Our target is a bacterial toxin of the BrnT family: MGETVIHGRFEWDKEKEMLNMKKHGISFEEILPMFDDPLFWEREDFIHSSLDEIRYIGTAKVNGFAVIVSSYTERERIRIISARASTKEEERFYEQWCKQFYN

We start from this helical minibinder of 92 residues: SLKEELAAKIEEFLRLMKAGNREEAAKVWKEIKEIVEKMSNDEFIEFVEEVAKTDKIPQLLKNLARRYVNKKVRRKVRAIIRKAKQAVLAEQ

Modelled complex:
Amino acid sequence: MGETVIHGRFEWDKEKEMLNMKKHGISFEEILPMFDDPLFWEREDFIHSSLDEIRYIGTAKVNGFAVIVSSYTERERIRIISARASTKEEERFYEQWCKQFYN
Amino acid sequence: SLKEELAAKIEEFLRLMKAGNREEAAKVWKEIKEIVEKMSNDEFIEFVEEVAKTDKIPQLLKNLARRYVNKKVRRKVRAIIRKAKQAVLAEQ
Repeated sequence: MGETVIHGRFEWDKEKEMLNMKKHGISFEEILPMFDDPLFWEREDFIHSSLDEIRYIGTAKVNGFAVIVSSYTERERIRIISARASTKEEERFYEQWCKQFYN
Repeated sequence: SLKEELAAKIEEFLRLMKAGNREEAAKVWKEIKEIVEKMSNDEFIEFVEEVAKTDKIPQLLKNLARRYVNKKVRRKVRAIIRKAKQAVLAEQ
């Protein structure tokens, strides 16, 4: 019995979203706007990727303030695996990446 | 053409960001997404092939590719970017 939530171009396991909310206080639905950030910074998660499924990590702002780090994989839809607030180091990296677009 | 419009709008976006005009840049980014929505998958992939070696743009192209449910486009865009990056490094 699959408990996959479908939300447009996104999907996720409902149970993983519930665990993520318990652990991090963040639902997957509320962080979806991060994927509309033009400066979304994606990298491959080499530790958790396999030959059959590459896992990605994205860092972006949600609603102009909160820098979120999400883990996702790619199936027919983008499948969200986890999401949390950035650490200060991750936020500084994201800001440095963004500075490349400013004078 | 849509490819020419897209190129011009990406240049406008980058210029507005450099100037610190984030509100206008956000409006232009919305226009960029609308142009990409009009493009066929093949047309967008051709565009990506043409511009993949430019600095900063690869992340923008990946971000545009995530706009629709179509893993083939997303995977192809990532592959093109990876290959172009390798080619640039080999030239150094």

The site has two sides. On one, the target presents a hydrophobic patch made of Pro38, Leu39, Trp97, Phe101 and Tyr102, which meets the binder's first, second and fourth helices. On the other, it offers the acidic Glu42, Glu44, Glu74 and Glu76, which face basic residues on the fourth and fifth helices. Between them, the binder's Asn63 and Arg66 lie against target Phe40.

Each trial mutates the running best and is compared with it. The structures we will discuss, like every gain, loss and tie, are computational estimates rather than measurements.

## Trial 1: Leu60Lys/Arg74Tyr

We begin with Leu60Lys/Arg74Tyr, which is predicted to be severely deleterious. Arg74, on the binder's fifth helix, forms a salt bridge with target Glu74 and hydrogen bonds to the backbone of target Arg75 and Glu76. Tyrosine cannot supply that charge, while Lys60 brings a charge to the edge of the hydrophobic patch. Either could explain why no reliable complex emerges. We keep the starting design.

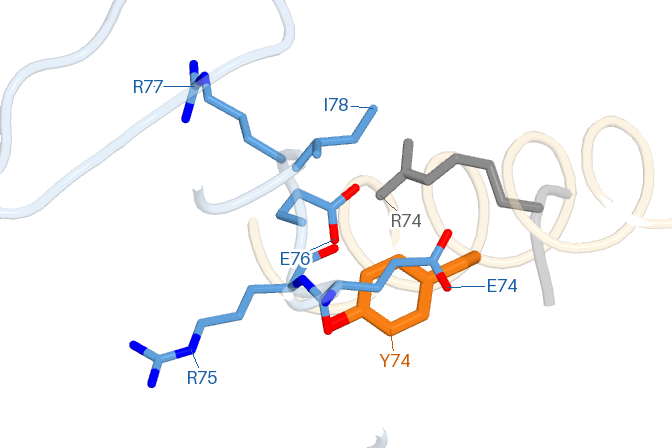
Arg74Tyr, laid onto the earlier pose, with the old side chain in gray, the new in orange, and target residues including Glu74, Arg75 and Glu76 in blue. These views use one predicted model apiece and draw its polar contacts as dashes; a bond that most other predictions lack is treated as absent in the text.

## Trial 2: Arg22Glu/Gln59Met

Arg22Glu/Gln59Met is predicted to be neutral, and we leave it behind. On the second helix, Glu22 still hydrogen bonds to target Tyr102. On the fourth, Met59 gives up a hydrogen bond to the backbone of target Glu42 and settles against Leu39, Trp97 and Phe101. Hydrophobic contact may be compensating for the lost bond.

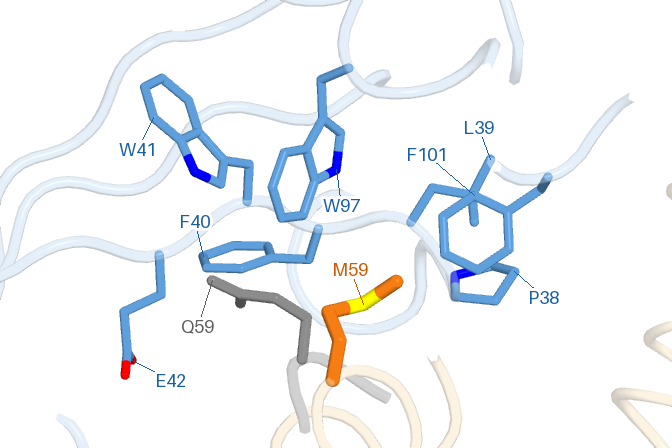
Gln59Met among target residues including Leu39, Glu42, Trp97 and Phe101.

## Trial 3: Phe13Ile/Arg74Glu

With Phe13Ile/Arg74Glu, we expect a far weaker binder. The first mutation removes an aromatic ring from beside target Pro38, and the second points an acid at the target's own Glu74. Repulsion is a plausible cause, although there is no trustworthy model of this complex to inspect.

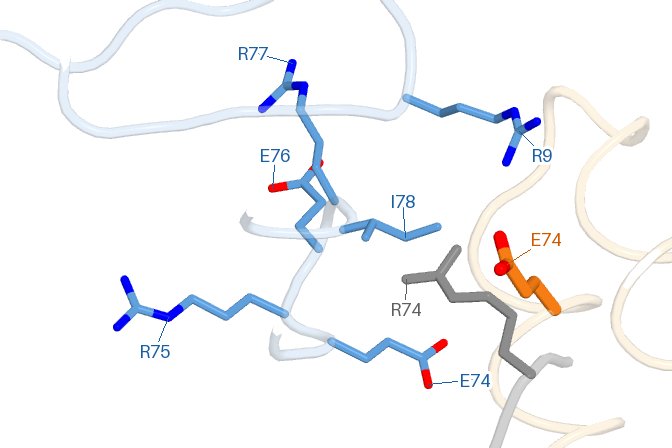
Arg74Glu beside target Glu74, Arg75 and Glu76.

## Trial 4: Arg22Glu/Lys62Leu

Arg22Glu/Lys62Leu is expected to be a stronger binder and becomes the running best. Glu22 preserves both the hydrogen bond and the packing with target Tyr102. Leu62, on the fourth helix, loses a salt bridge to target Glu42 and now only grazes it. That bridge seems dispensable, but the contacts do not explain the gain.

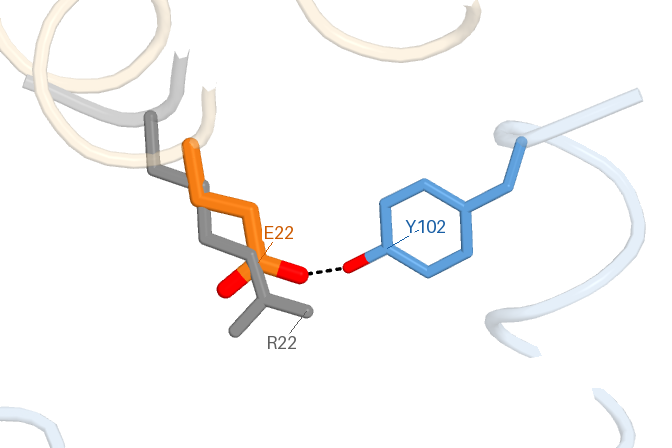
Arg22Glu next to target Tyr102.

## Trial 5: Met17Tyr/Arg78Asn

The prediction for Met17Tyr/Arg78Asn is strongly deleterious. Met17, on the first helix, rests against target Phe101 and Tyr102. Arg78, on the fifth, bridges target Glu42 and Glu74 while leaning on Tyr56. Asparagine is uncharged and probably too short to do this, and the variant finds no convincing placement.

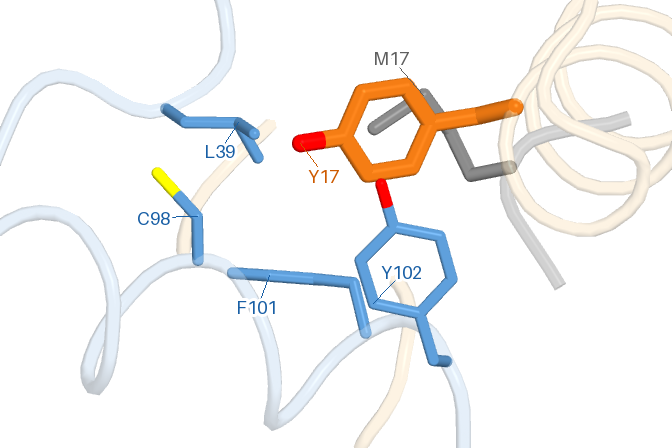
Met17Tyr with target Leu39, Cys98, Phe101 and Tyr102.

## Trial 6: Lys33Thr/Arg78Leu

Lys33Thr/Arg78Leu is expected to bind much more weakly. Leu78 still touches target Tyr56, but the salt bridges are gone, and the binder's Arg74 loses its bond to the backbone of target Arg75. Since Lys33 merely brushes target Asp36, the missing charge at binder position 78 is the likelier cause.

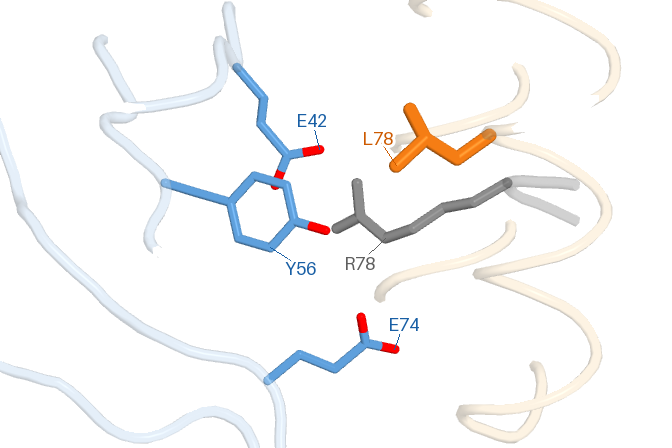
Arg78Leu with target Glu42, Tyr56 and Glu74.

## Trial 7: Trp29Tyr/Ile57Lys

Next comes Trp29Tyr/Ile57Lys, predicted to be deleterious. Tyr29, on the second helix, stays against target Pro38 but lacks tryptophan's hydrogen bond to the backbone of Asp36. Lys57 scarcely reaches target Phe101, and the binder's Lys18 loses its backbone bond to that residue. Together, the mutations may loosen this side of the interface.

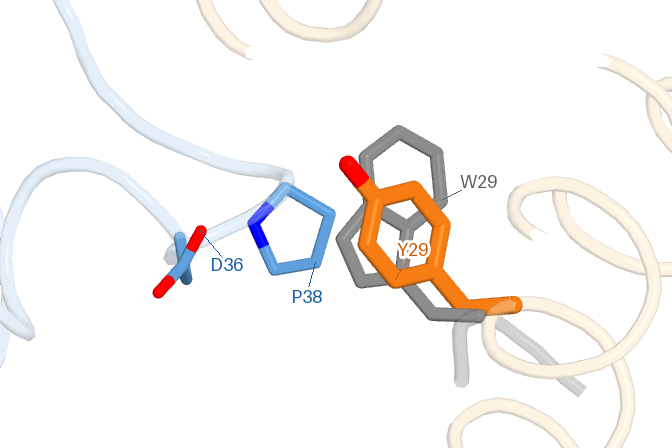
Trp29Tyr near target Asp36 and Pro38.

## Trial 8: Asn63Tyr/Arg66Asp

For Asn63Tyr/Arg66Asp, the expectation is a far weaker binder. Asn63 hydrogen bonds to the backbone of target Pro38 and Phe40. Arg66 lies along target Phe40 and Ile78 and pairs with Glu42. A bulky ring and a reversed charge would plausibly disrupt these central contacts, and no dependable complex is predicted.

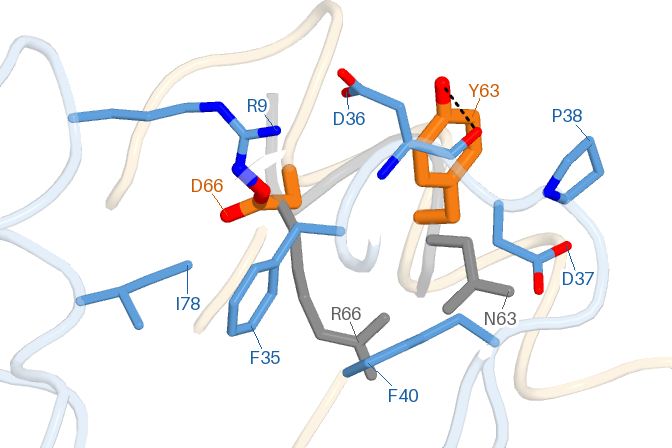
Asn63Tyr/Arg66Asp among target residues including Phe35, Pro38, Phe40 and Ile78.

## Trial 9: Asn21Arg/Pro58Arg

Asn21Arg/Pro58Arg is predicted to be beneficial, so we carry both forward. Neither position, one in a loop and one in the fourth helix, holds a lasting contact with the target before or after. Nearby, however, binder Lys56 gains a hydrogen bond to the backbone of target Gln100, and both it and Leu60 now meet target Phe101. Perhaps replacing the proline lets the helix settle differently.

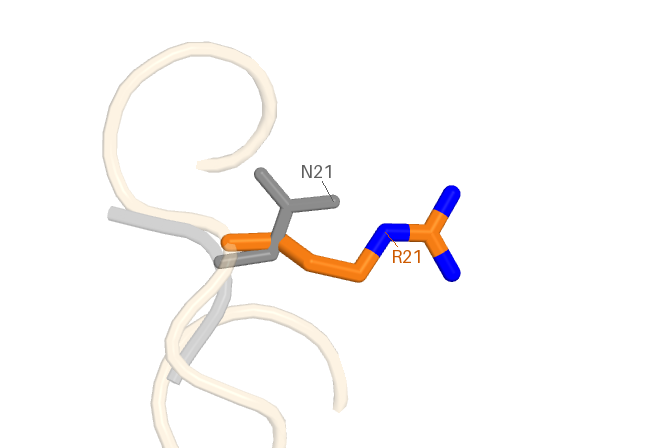
Asn21Arg, with no target residue near enough to be drawn.

## Trial 10: Lys56Tyr/Leu62Arg

Lys56Tyr/Leu62Arg is predicted to be highly deleterious. Tyr56 keeps contact with target Phe101 but drops the bond to Gln100. Arg62 restores a salt bridge to target Glu42, which does not rescue the pair. The binder's Arg67 also comes close to target Arg9, possibly adding repulsion.

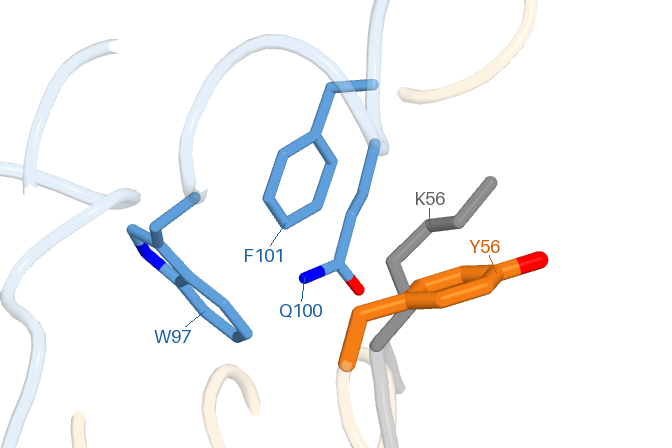
Lys56Tyr beside target Trp97, Gln100 and Phe101.

## Trial 11: Lys18Ser/Arg82His

Lys18Ser/Arg82His leaves predicted binding essentially unchanged, and the running best stands. Binder position 18 bonds to target Phe101 through its backbone, which serine can do too, while adding a hydrogen bond to Asn103. At position 82, neither side chain engages the target steadily in this comparison.

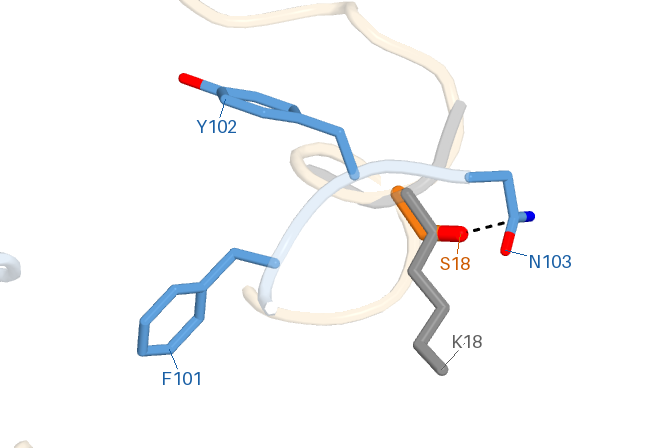
Lys18Ser with target Phe101, Tyr102 and Asn103.

## Trial 12: Arg74Ile/Arg78Gly

Arg74Ile/Arg78Gly is expected to be a much weaker binder. It removes the fifth helix's salt bridges to target Glu42 and Glu74, and glycine may also destabilize the helix. As with the earlier replacements of Arg74, the binder can no longer be placed with any certainty.

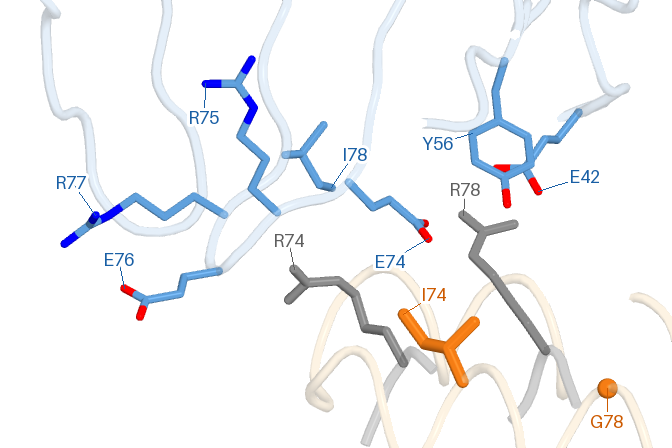
Arg74Ile/Arg78Gly facing target residues including Glu42, Tyr56, Glu74 and Glu76.

## Trial 13: Lys56Glu/Arg66Lys

We expect a weaker binder from Lys56Glu/Arg66Lys. Lys66 is conservative, retaining the salt bridge to target Glu42, though it no longer reaches Phe35. Glu56 touches target Gln100 and Phe101, but a carboxylate cannot donate the hydrogen bond that lysine gives to the backbone. Either loss could contribute.

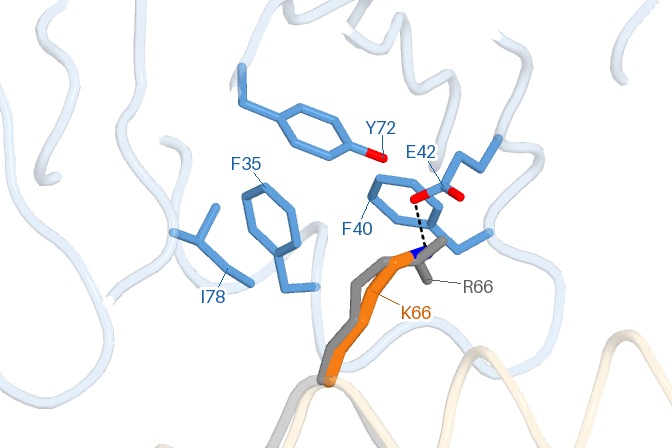
Arg66Lys with target Phe35, Phe40, Glu42, Tyr72 and Ile78.

## Trial 14: Met17Tyr/Arg78Trp

Met17Tyr/Arg78Trp is predicted to be deleterious. Tyr17 keeps the same neighbors as methionine. Trp78 spreads across target Glu42, Arg43, Glu44 and Tyr56 and hydrogen bonds to Glu42, but makes no salt bridge. Broad contact appears to be an incomplete substitute for charge on this acidic surface.

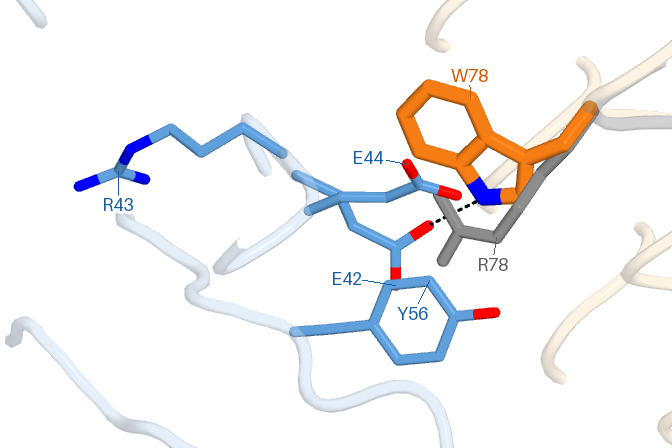
Arg78Trp, with the old binder laid onto the new pose, beside target Glu42, Arg43, Glu44 and Tyr56.

## Trial 15: Met17Ile/Gln59Tyr

Met17Ile/Gln59Tyr gives what is expected to be a far weaker binder. The branched Ile17 loses touch with target Leu39. Tyr59 lies against target Trp41 and Trp97 but forfeits glutamine's hydrogen bond to the backbone of Phe40. Binder Asn63, Val69 and Lys71 also lose packing, suggesting a wider disturbance of the fit.

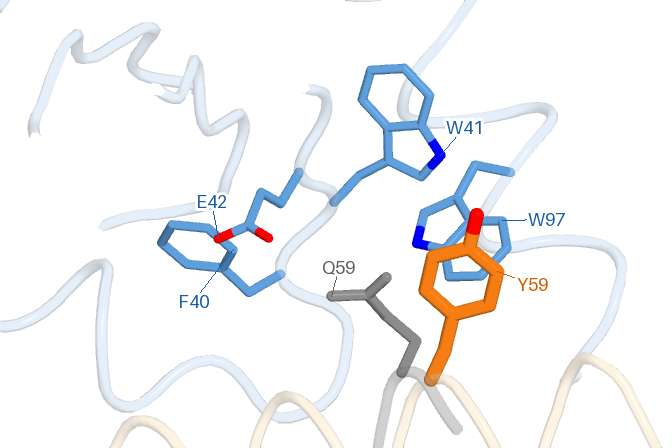
Gln59Tyr with target Phe40, Trp41, Glu42 and Trp97.

## Trial 16: Lys33Leu/Gln59Ala

Lys33Leu/Gln59Ala is predicted to be beneficial and takes over as the running best. Leu33 has no persistent target contact. Ala59 still touches target Trp97 without bonding to Phe40, so that bond seems optional. Elsewhere, binder Arg67 gains a salt bridge to target Asp36 while nearing Arg9. With packing both gained and lost, the contacts offer no clear explanation.

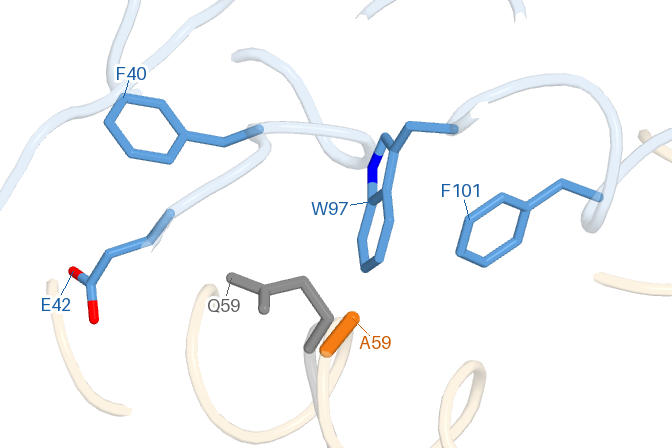
Gln59Ala with target Phe40, Glu42, Trp97 and Phe101.

## Trial 17: Ala59Gln/Lys71Arg

With Ala59Gln/Lys71Arg, we expect a stronger binder, and we keep both mutations. The restored Gln59 meets target Trp41 and Trp97 and bonds to the backbone of Glu42. On the fifth helix, Arg71 adds a salt bridge to target Glu76 and a hydrogen bond to the backbone of Arg75, as suits its branched, charged tip. Either mutation could supply the gain.

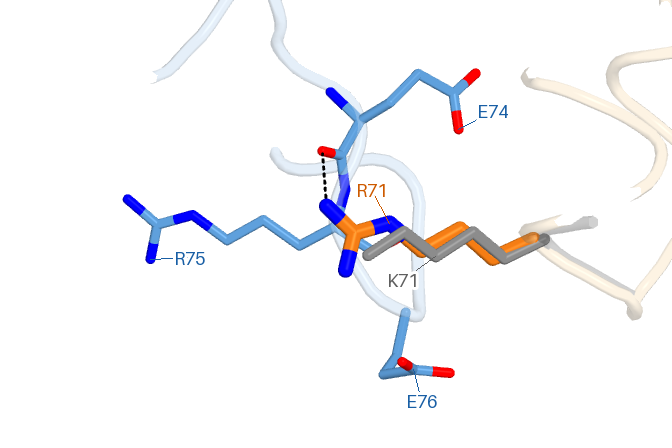
Lys71Arg beside target Glu74, Arg75 and Glu76.

## Trial 18: Arg71Lys/Val88Ala

The predicted effect of Arg71Lys/Val88Ala is neutral, so neither is adopted. Lys71 loses the bond to target Arg75 but here keeps the salt bridge to Glu76, and position 88 makes no sustained target contact. Positive charge may therefore be enough at position 71.

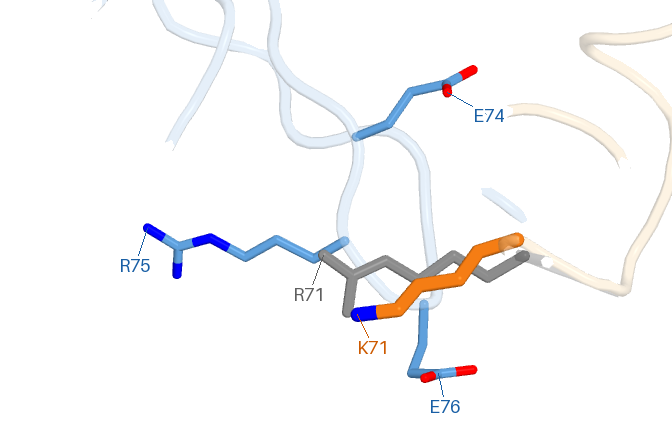
Arg71Lys beside target Glu74, Arg75 and Glu76.

## Trial 19: Lys18Arg/Lys56Ile

Lys18Arg/Lys56Ile is expected to be a weaker binder. Arg18 keeps its backbone bond to target Phe101 and shifts its packing from Asn103 to Tyr102. Ile56 sits against target Gln100 and Phe101 without lysine's hydrogen bond. Tyrosine and glutamate lose that bond too, which makes it a reasonable suspect.

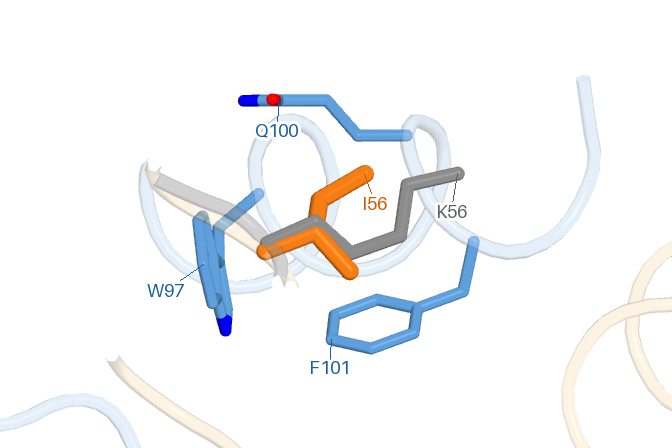
Lys56Ile with target Trp97, Gln100 and Phe101.

## What this target wants

The best design overall comes from trial 17: SLKEELAAKIEEFLRLMKAGREEEAAKVWKEILEIVEKMSNDEFIEFVEEVAKTDKIRQLLLNLARRYVNRKVRRKVRAIIRKAKQAVLAEQ

It carries Asn21Arg/Arg22Glu/Lys33Leu/Pro58Arg/Lys62Leu/Lys71Arg, has a confidently modelled interface, and is expected to be a far stronger binder than the starting design.

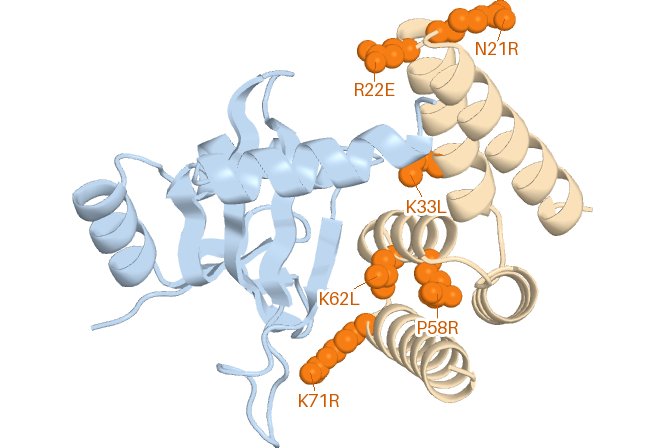
The final complex, with the target in pale blue, the binder in pale orange, and side chains that differ from the start as orange spheres.

Above all, the predictions favor positive charge facing the target's Glu42, Glu74 and Glu76: arginine at binder positions 66, 74 and 78, and arginine or lysine at 71. They also favor hydrogen bonds to the target's backbone from binder Lys56, Asn63 and Arg74. Against the hydrophobic patch, they support keeping the binder's Phe13, Met17, Trp29 and Leu60. Position 59 accommodates glutamine, alanine or methionine, and position 62 does well with leucine, so not every available salt bridge seems worth making.

The predictions disfavor removing or reversing the charge at binder positions 66, 74 and 78, replacing Lys56, and putting tyrosine at 59 or 63. Because the mutations come in pairs, each of these preferences is an inference, best supported where different replacements agree, as they do at positions 56, 74 and 78.